The target is the small ribosomal subunit protein uS8m from Schizosaccharomyces.

Target sequence: MQLHYVFSHLQNSFRARKSLASVPNCNSVLELCAVLYHQGFLSSIQRGDIHGPDALPTITTRQNVATRRLWLGLKYFEGKPVLHYIRAVSKPSRKVNLTPSELLQFAKGRKVSFVNGLEPAEVGIVETKHGIMSIDDAIKNNLGGNVICRVK

Starting nanobody (VHH) binder, numbered sequentially along the chain: EVQLVESGGGLVQPGGSLRLSCAASGFGDFFFYMSWVRQAPGKGLEWIGRIIVVNEFDYNPSLKSLVTISRDNSKNTLYLQMNSLRAEDTATYYCAKSSYFSDDLEGIGGFSYWGQGTTVTVSS

Backbone model:
């Protein structure tokens, strides 16, 4: 549920040409955003609250956890969003779990489990037993998992 | 496979500085929920600080002025810079990673992965 909201929110924020977007402060969202940052779609990730990024470093506590947000720097090149789209692959009603060999075929652009493979320059993101990572990283580590989304 | 390898320990004089490294593999190319923890001889574990994501860090308040955690994106390495070292800073220093974020200030929650540790001795 949280990741589905993040997909829509990020796309809408980029289309509106925002410089920052806030997302929920939870583990799966943080892991997803770290992958997006590493892949070059985000310029920054900062903790903050509903009003904006922290002006001073603020530790998350039991008393403030409900108000904590992640603030994402949105990246543009020549006035255009670097992130063109982010689309769910697995849904709550239908999980797309791929083995390492199936992830490799999917990354090469081949259809697997009734899902079209990745397009050129598209990045796939997968949830493995060792966390959320790019499909390329999962393949390097011989890991399979639940294919979360595709990003270009 | 997941691996954490600490390095940079050794003998240092009181008042000196030292930078420890933790090389991580098996997690992809990003660091989050990683901590530095130390254990002085005959003592329990003491949490030093952690990286949350990218450039977001939490520190043990009692050590905050003495240590700095940083990362190197190009080398998949987490660093612990220690300054003005004292004899009581003699310990084995570990890096550790949780599979999930703990909201507790000290970050003592279950760590799923540990390095072997690197020993720092502060002595004249």
């Amino acid at each position: 549920m949280q990741l589905h909201y993040v997909f829509s929110h990020l796309q809408n924020s980029f289309r509106a040409r925002k410089s920052l977007a806030s997302v929920p402060n939870c583990n799966s969202v943080l892991e997803l955003c770290a992958v997006l940052y590493h892949q070059g779609f985000l310029s920054s990730i900062q903790r903050g609250d509903i009003h904006g990024p922290d002006a001073l470093p603020t530790i998350t506590t039991r008393q403030n956890v409900a108000t904590r947000r992640l603030w994402l720097g949105l990246k543009y090149f020549e006035g255009k969003p670097v992130l063109h789209y982010i689309r769910a692959v697995s849904k709550p009603s239908r999980k797309v779990n791929l083995t390492p060999s199936e992830l490799l075929q999917f990354a090469k652009g081949r259809k697997v489990s009734f899902v079209n493979g990745l397009e050129p320059a598209e990045v796939g993101i997968v949830e493995t037993k060792h966390g959320i990572m790019s499909i390329d990283d999962a393949i390097k580590n011989n890991l399979g998992g639940n294919v979360i989304c595709r990003v270009k | 496979e997941v691996q954490l390898v600490e390095s940079g320990g050794g003998l240092v004089q009181p008042g000196g500085s030292l930078r420890l490294s933790c090389a991580a593999s098996g997690f992809g190319d990003f660091f989050f929920y990683m901590s530095w923890v130390r254990q002085a001889p005959g003592k329990g574990l003491e949490w030093i600080g952690r990286i949350i994501v990218v450039n977001e860090f939490d520190y043990n308040p009692s050590l905050k002025s003495l240590v700095t955690i940083s990362r190197d994106n190009s080398k998949n390495t987490l660093y612990l810079q220690m300054n003005s070292l004292r004899a009581e800073d003699t310990a084995t220093y570990y890096c550790a990673k949780s599979s999930y974020f703990s909201d507790d200030l000290e970050g003592i929650g279950g760590f799923s992965y540990w390095g072997q540790g690197t020993t720092v001795t502060v002595s004249s």

Every structure and every change in binding described here is a prediction, not a measurement.

## Variant 1: Phe30

Phe30 to Trp enlarges a residue in the binder's CDR1 that rests on target Ala34 and Val35. The variant scores level with the starting design, which remains the baseline. Trp30 keeps Ala34, trades Val35 for target Tyr37 and His38, and hydrogen bonds to the histidine. Extra contacts do not necessarily improve predicted binding.

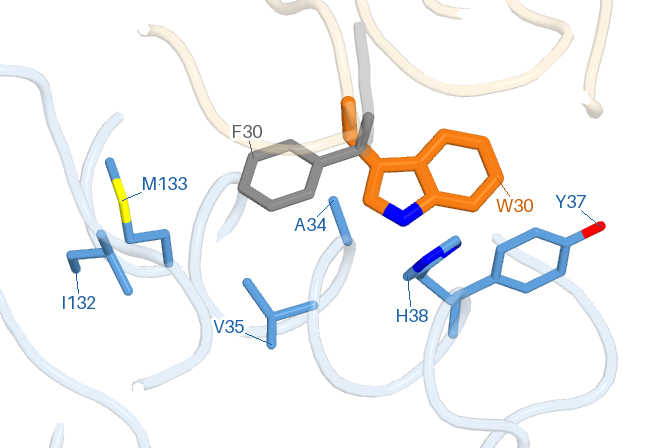
Phe30 to Trp, with the old side chain gray, the new one orange, and target residues including Ala34, Val35, Tyr37 and His38 blue. In every panel, a dashed line is a polar contact in that particular model; the description keeps to bonds found in a majority of the models.

## Variant 2: Val53 and Val54

Val53 to Asp and Val54 to Trp alter CDR2, where Val53 touches target Leu30, Ala34 and Ile45, and Val54 touches target Tyr37. The pair scores far below the baseline, and the binder cannot be placed reliably. Burying a charge among nonpolar groups is a likely cost, though tryptophan's bulk may contribute.

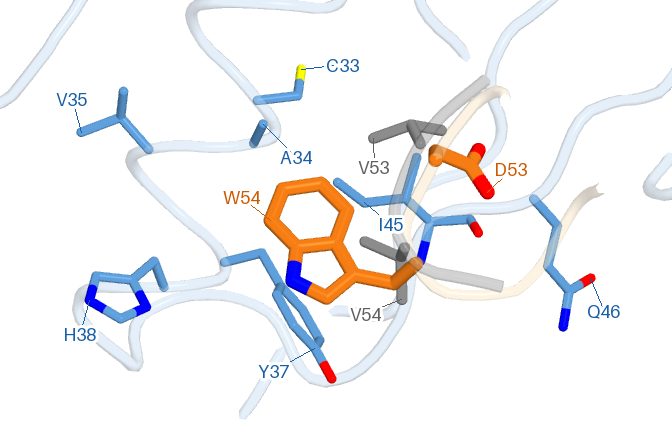
Val53 to Asp and Val54 to Trp, overlaid on the baseline pose near target Ala34, Tyr37 and Ile45.

## Variant 3: Phe32 and Phe101

Phe32 to Pro removes a CDR1 ring lying against target Leu30, Glu31 and Ala34. Phe101 to Gly changes a CDR3 residue that touches target Thr60 and makes a backbone hydrogen bond to target Asn27. This variant scores far above the baseline and replaces it.

Pro32 retains Leu30 and Glu31, while Gly101 only grazes Asn27. Elsewhere, binder Phe27 gains a backbone hydrogen bond to target Asn141, binder Asp29 a salt bridge with target Lys140, and binder Phe30 contact with target Tyr37. Smaller residues and proline's rigidity may help the loops settle, but neither mutation can be credited alone.

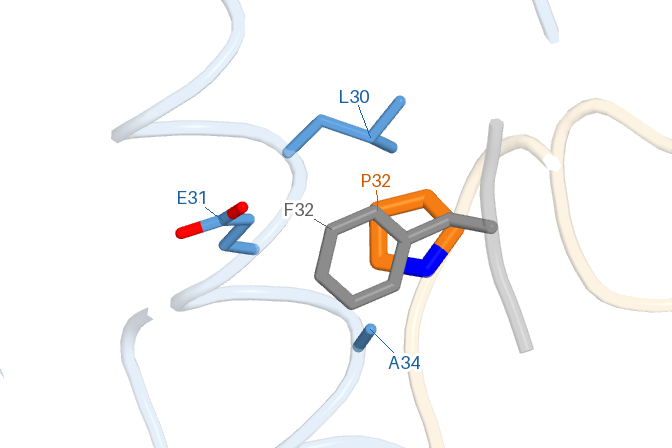
Phe32 to Pro beside target Leu30, Glu31 and Ala34.

## Variant 4: Pro32, Glu56 and Tyr113

Pro32 to Asn, Glu56 to Arg and Tyr113 to Val affect, respectively, packing against target Leu30 and Glu31, a salt bridge with target Arg47, and a hydrogen bond to target His130. Together they score far below the baseline. No dependable complex emerges, but repulsion between the new arginine and Arg47 is one plausible cause.

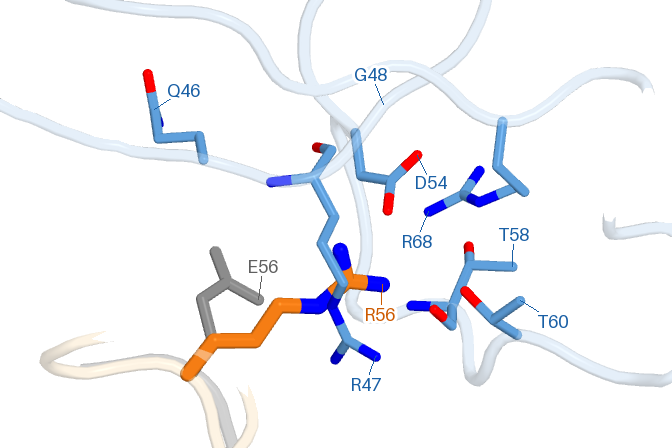
Glu56 to Arg, overlaid on the baseline pose near target Gln46 and Arg47.

## Variant 5: Gly26

Gly26 to Arg adds a long side chain where CDR1 skims target His130, Asn141 and Leu143. The mutation scores below the baseline. Arg26 lies against Asn141, but binder Phe27 loses its bond to that residue, and binder Asp29 loses its packing on target Asp137 and its bridge to target Lys140. Accommodating arginine appears to disturb the loop.

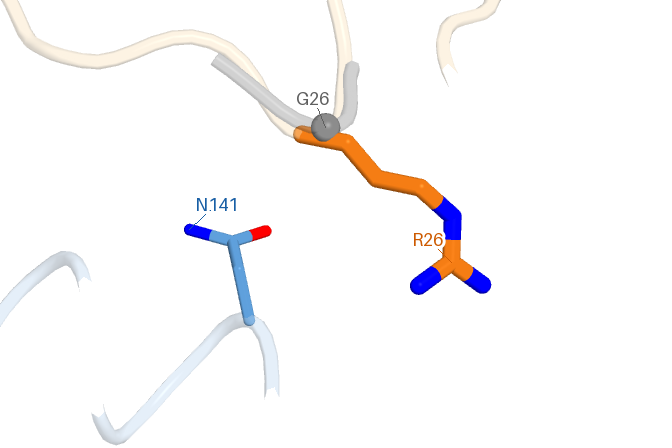
Gly26 to Arg beside target Asn141.

## Variant 6: Phe27

Phe27 to Tyr adds a hydroxyl to the CDR1 residue whose backbone bonds to target Asn141. The result scores below the baseline. Tyr27 rests on target His130, while binder Phe30 parts from target Tyr37 and binder Pro32 from target Glu31. The new contact may come at the expense of neighboring packing.

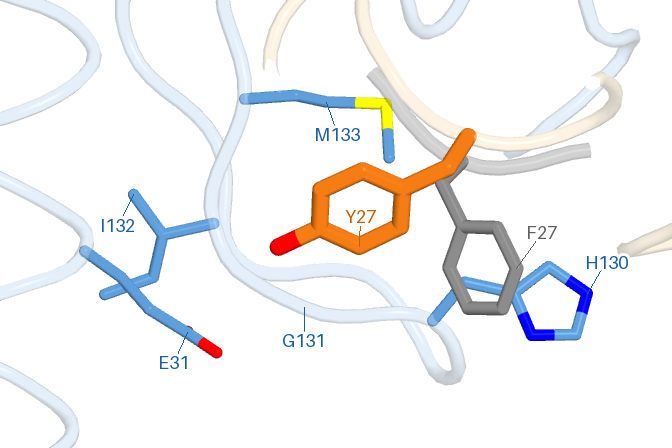
Phe27 to Tyr near target Glu31, His130 and Met133.

## Variant 7: Val54 and Asp103

Val54 to Leu lengthens a side chain now touching target Tyr37 and Ile45, and Asp103 to Ile removes a CDR3 charge that brushes target Asn25. The combination scores below the baseline. Leu54 keeps both partners, and Ile103 lightly touches target Asn27, so the contacts do not explain the decline.

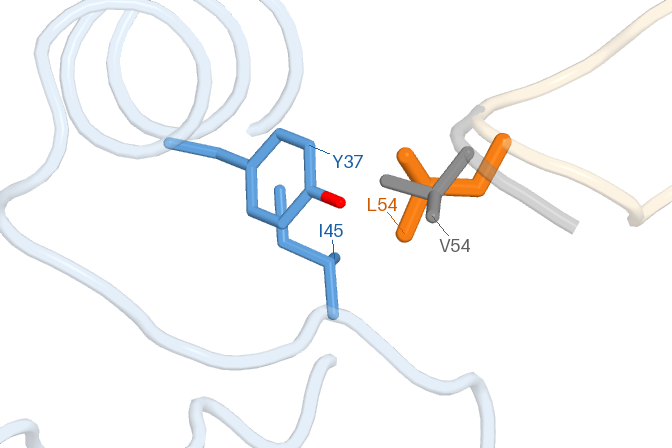
Val54 to Leu beside target Tyr37 and Ile45.

## Variant 8: Tyr33

Tyr33 to Leu replaces a CDR1 ring that sits on target Leu30. Scoring above the baseline, this mutation is carried forward. Leu33 still meets Leu30, binder Pro32 reaches target Ala34, and binder Phe57 gains a backbone hydrogen bond to target Arg47, although binder Phe27 loses its bond to target Asn141. The smaller nonpolar side chain probably allows a closer fit against the helix.

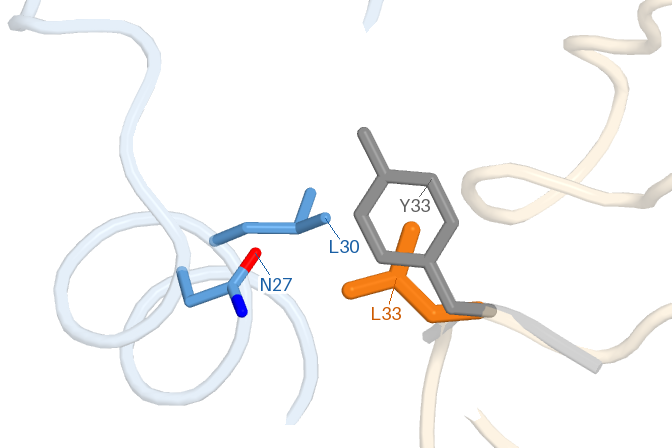
Tyr33 to Leu beside target Asn27 and Leu30.

## Variant 9: Phe30 and Pro32

Phe30 to Leu and Pro32 to Ala trim residues covering one target helix, the first at Ala34, Tyr37 and His38, the second at Leu30, Glu31 and Ala34. The variant scores far below the baseline. Neither replacement holds a consistent contact, the binder shifts, and its Asp29 loses the bridge to target Lys140. The original pair seems to anchor CDR1.

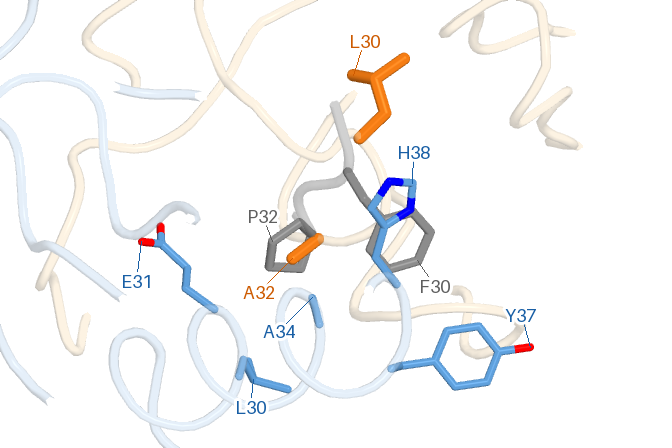
Phe30 to Leu and Pro32 to Ala near target Leu30, Glu31, Ala34, Tyr37 and His38.

## Variant 10: Arg50, Asp58 and Tyr100

Arg50 to Tyr removes a positive charge near target Arg47, while Asp58 to Lys reverses a charge that pairs with Arg47 beside target Ile59. Tyr100 to Phe changes a residue whose backbone bonds to target Asn27. The set scores far below the baseline, leaving the binding geometry uncertain. Breaking the salt bridge may outweigh any relief from removing binder Arg50.

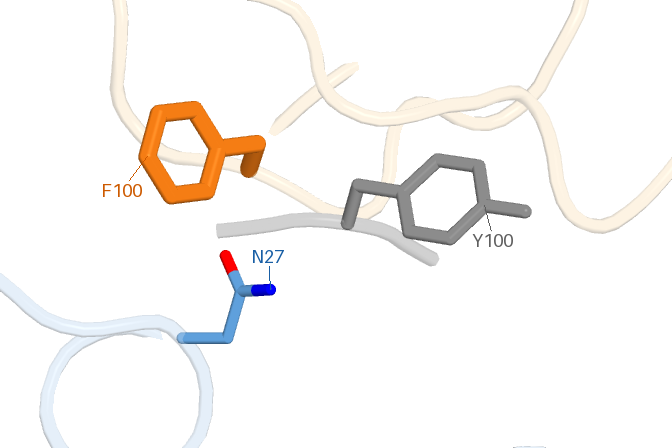
Tyr100 to Phe near target Asn27.

## Variant 11: Phe30, Val54 and Gly101

Phe30 to Lys and Val54 to Arg replace two residues touching target Tyr37, with Phe30 also covering target Ala34 and His38. Gly101 to Phe restores a ring near target Asn27. These mutations score far below the baseline and yield no trustworthy placement. Charges probably suit this largely nonpolar patch poorly, though the restored ring could also matter.

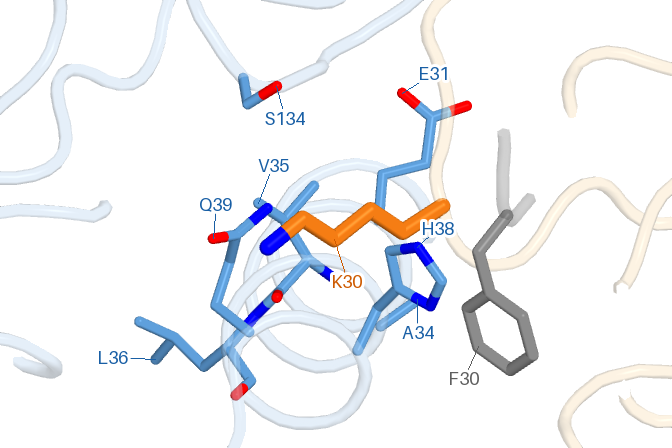
Phe30 to Lys, overlaid on the baseline pose near target Ala34, Val35 and His38.

## Variant 12: Val54, Ser102 and Asp103

Val54 to Ile extends a residue touching target Tyr37, while Ser102 to Thr and Asp103 to Ala change CDR3 residues without lasting contacts. The variant scores above the baseline, and all three mutations are kept.

Ile54 spans target Tyr37 and Ile45, Thr102 meets target Val65, and Ala103 grazes target Asn27. Binder Gly101 bonds backbone to backbone with Asn27, and binder Asp104 gains a hydrogen bond to target Asn25 and a salt bridge with target Arg47, which loses its bond to binder Phe57. Fuller packing and a better seated CDR3 may both contribute.

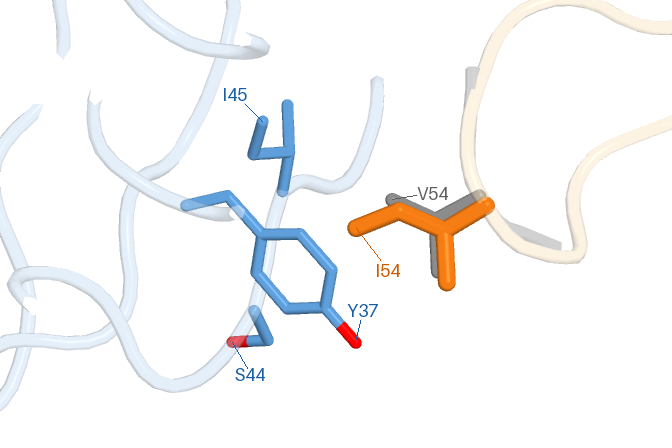
Val54 to Ile beside target Tyr37, Ser44 and Ile45.

## Variant 13: Pro32, Lys97 and Glu106

Pro32 to Gly removes the ring against target Leu30, Glu31 and Ala34, and Lys97 to Tyr removes a salt bridge partner of Glu31. Glu106 to Gln neutralizes a residue that touches target Ile59 and shares a backbone hydrogen bond with target Thr60. The result scores far below the baseline, with no well-defined complex. A looser CDR1 and the missing charge pair are possible causes.

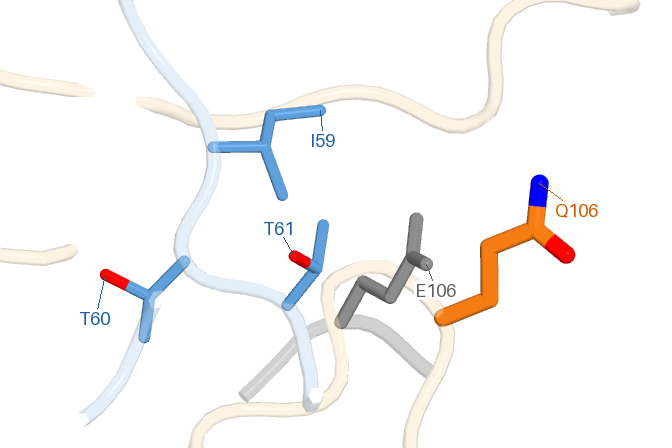
Glu106 to Gln, overlaid on the baseline pose near target Ile59, Thr60 and Thr61.

## Variant 14: Pro32, Ile52 and Tyr59

Pro32 to Asp puts an acid beside target Leu30, Glu31 and Ala34. In CDR2, Ile52 to Val shortens a residue against target Arg47, and Tyr59 to Asn changes one that skims target Ile59. This combination scores below the baseline. Val52 and Asn59 preserve those contacts, but Asp32 keeps only Leu30, and binder Lys97 loses its bridge to Glu31. The added acid may disrupt that pairing.

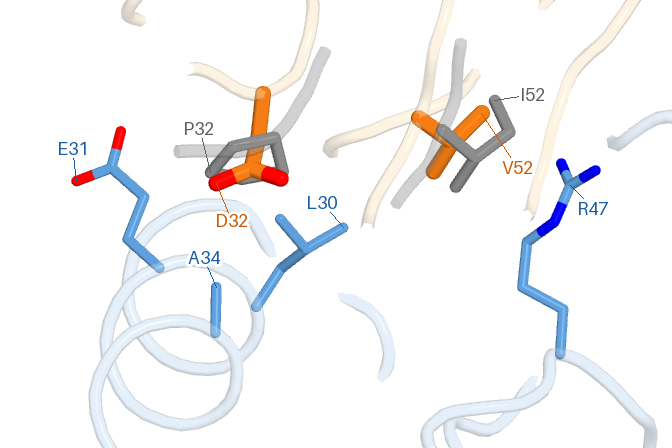
Pro32 to Asp and Ile52 to Val near target Leu30, Glu31, Ala34 and Arg47.

## Variant 15: Leu105

Leu105 to Gln introduces a polar group where CDR3 nestles against target Thr60, Thr61 and Val65. Glutamine scores below the baseline. It finds no stable partner, and binder Asp104 loses its bond to target Asn25. Leucine's nonpolar surface likely helps hold this loop in place.

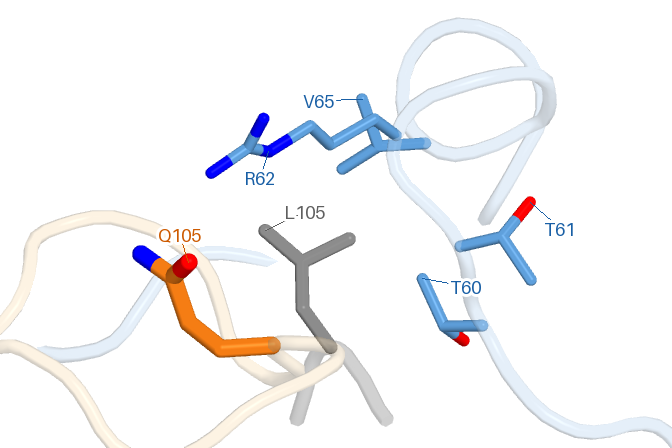
Leu105 to Gln near target Thr60, Thr61 and Val65.

## Variant 16: Ile54, Asp58 and Asp104

Ile54 to Lys brings a charge to target Tyr37 and Ile45. Asp58 to Lys and Asp104 to Ser remove acids paired with target Arg47, the latter also bonded to target Asn25 and Thr60. The three together score far below the baseline, and the binder's position is unresolved. Lost charge pairing and lysine at a nonpolar site are both plausible costs.

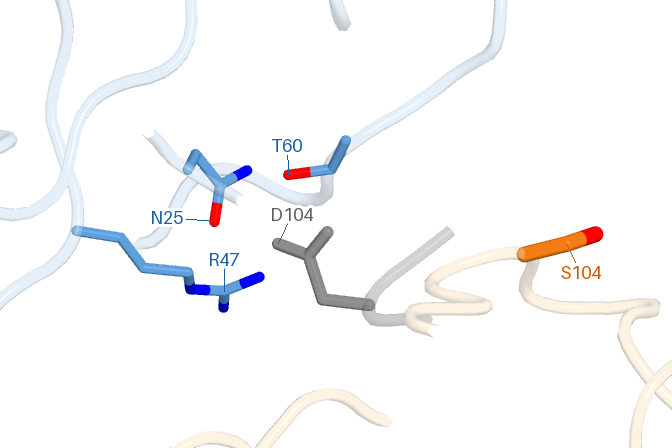
Asp104 to Ser, overlaid on the baseline pose near target Asn25, Arg47 and Thr60.

## Variant 17: Phe30 and Leu105

Phe30 to Lys replaces the ring on target Ala34, Tyr37 and His38, while Leu105 to Tyr adds one at target Thr60, Thr61 and Val65. The pair scores below the baseline. Tyr105 retains leucine's partners, whereas Lys30 holds only His38, adding a backbone hydrogen bond to it. Reduced helix coverage may be responsible, but binder Gly101 also loses its bond to target Asn27.

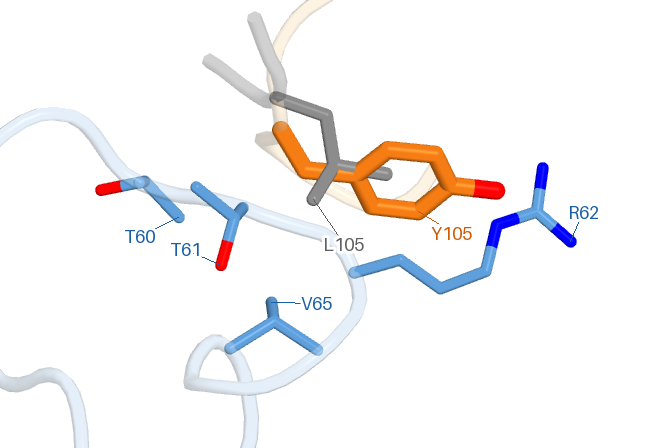
Leu105 to Tyr beside target Thr60, Thr61 and Val65.

## Variant 18: Ile54

Ile54 to His substitutes a polar ring for the branched side chain on target Tyr37 and Ile45. This single mutation scores far below the baseline. His54 keeps Tyr37 but loses Ile45, and binder Val53 separates from target Leu30. Histidine apparently fits the patch poorly enough to unsettle its neighbor.

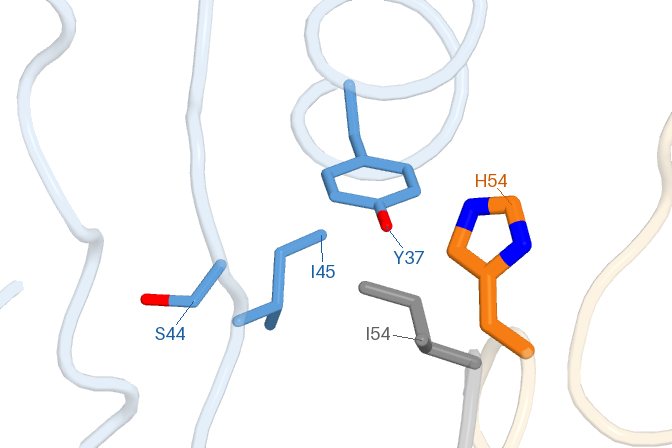
Ile54 to His near target Tyr37, Ser44 and Ile45.

## The final design and what the predictions favor

The best design is variant 12, which scores far above the start. It carries Phe32 to Pro, Tyr33 to Leu, Val54 to Ile, Phe101 to Gly, Ser102 to Thr and Asp103 to Ala, and its interface is predicted with confidence.

Final sequence: EVQLVESGGGLVQPGGSLRLSCAASGFGDFFPLMSWVRQAPGKGLEWIGRIIVINEFDYNPSLKSLVTISRDNSKNTLYLQMNSLRAEDTATYYCAKSSYGTADLEGIGGFSYWGQGTTVTVSS

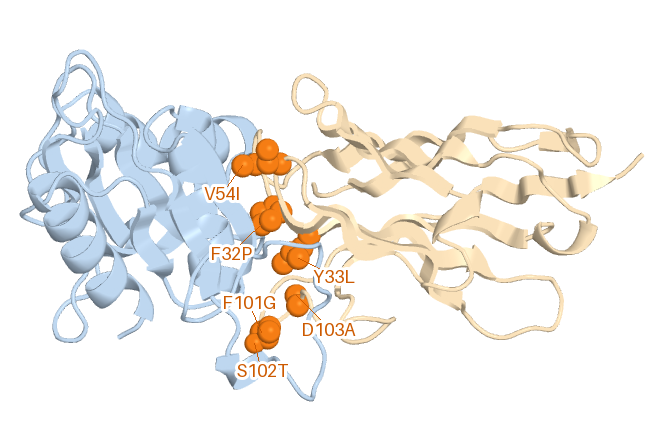
The final complex, with the target pale blue, the binder pale orange, and side chains that differ from the start as orange spheres.

The predictions favor close nonpolar packing over target Leu30, Ala34, Tyr37 and Ile45. On the binder, that means an aromatic residue at 30, proline at 32, leucine over tyrosine at 33, and compact, beta-branched side chains at 53 and 54. Binder Leu105 supplies another nonpolar contact at target Thr60, Thr61 and Val65.

Around these patches, the predictions favor complementary charges: binder Glu56, Asp58 and Asp104 around target Arg47, binder Lys97 opposite target Glu31, and binder Asp29 opposite target Lys140. Small binder residues at 101 and 103 accompany backbone hydrogen bonding to target Asn27.

Single mutations argue against arginine at binder position 26, tyrosine at 27, histidine at 54 and glutamine at 105. Combined mutations, whose individual effects are less certain, argue against replacing Pro32, placing charges at 30, 53 or 54, and turning the acids that face target Arg47 into bases.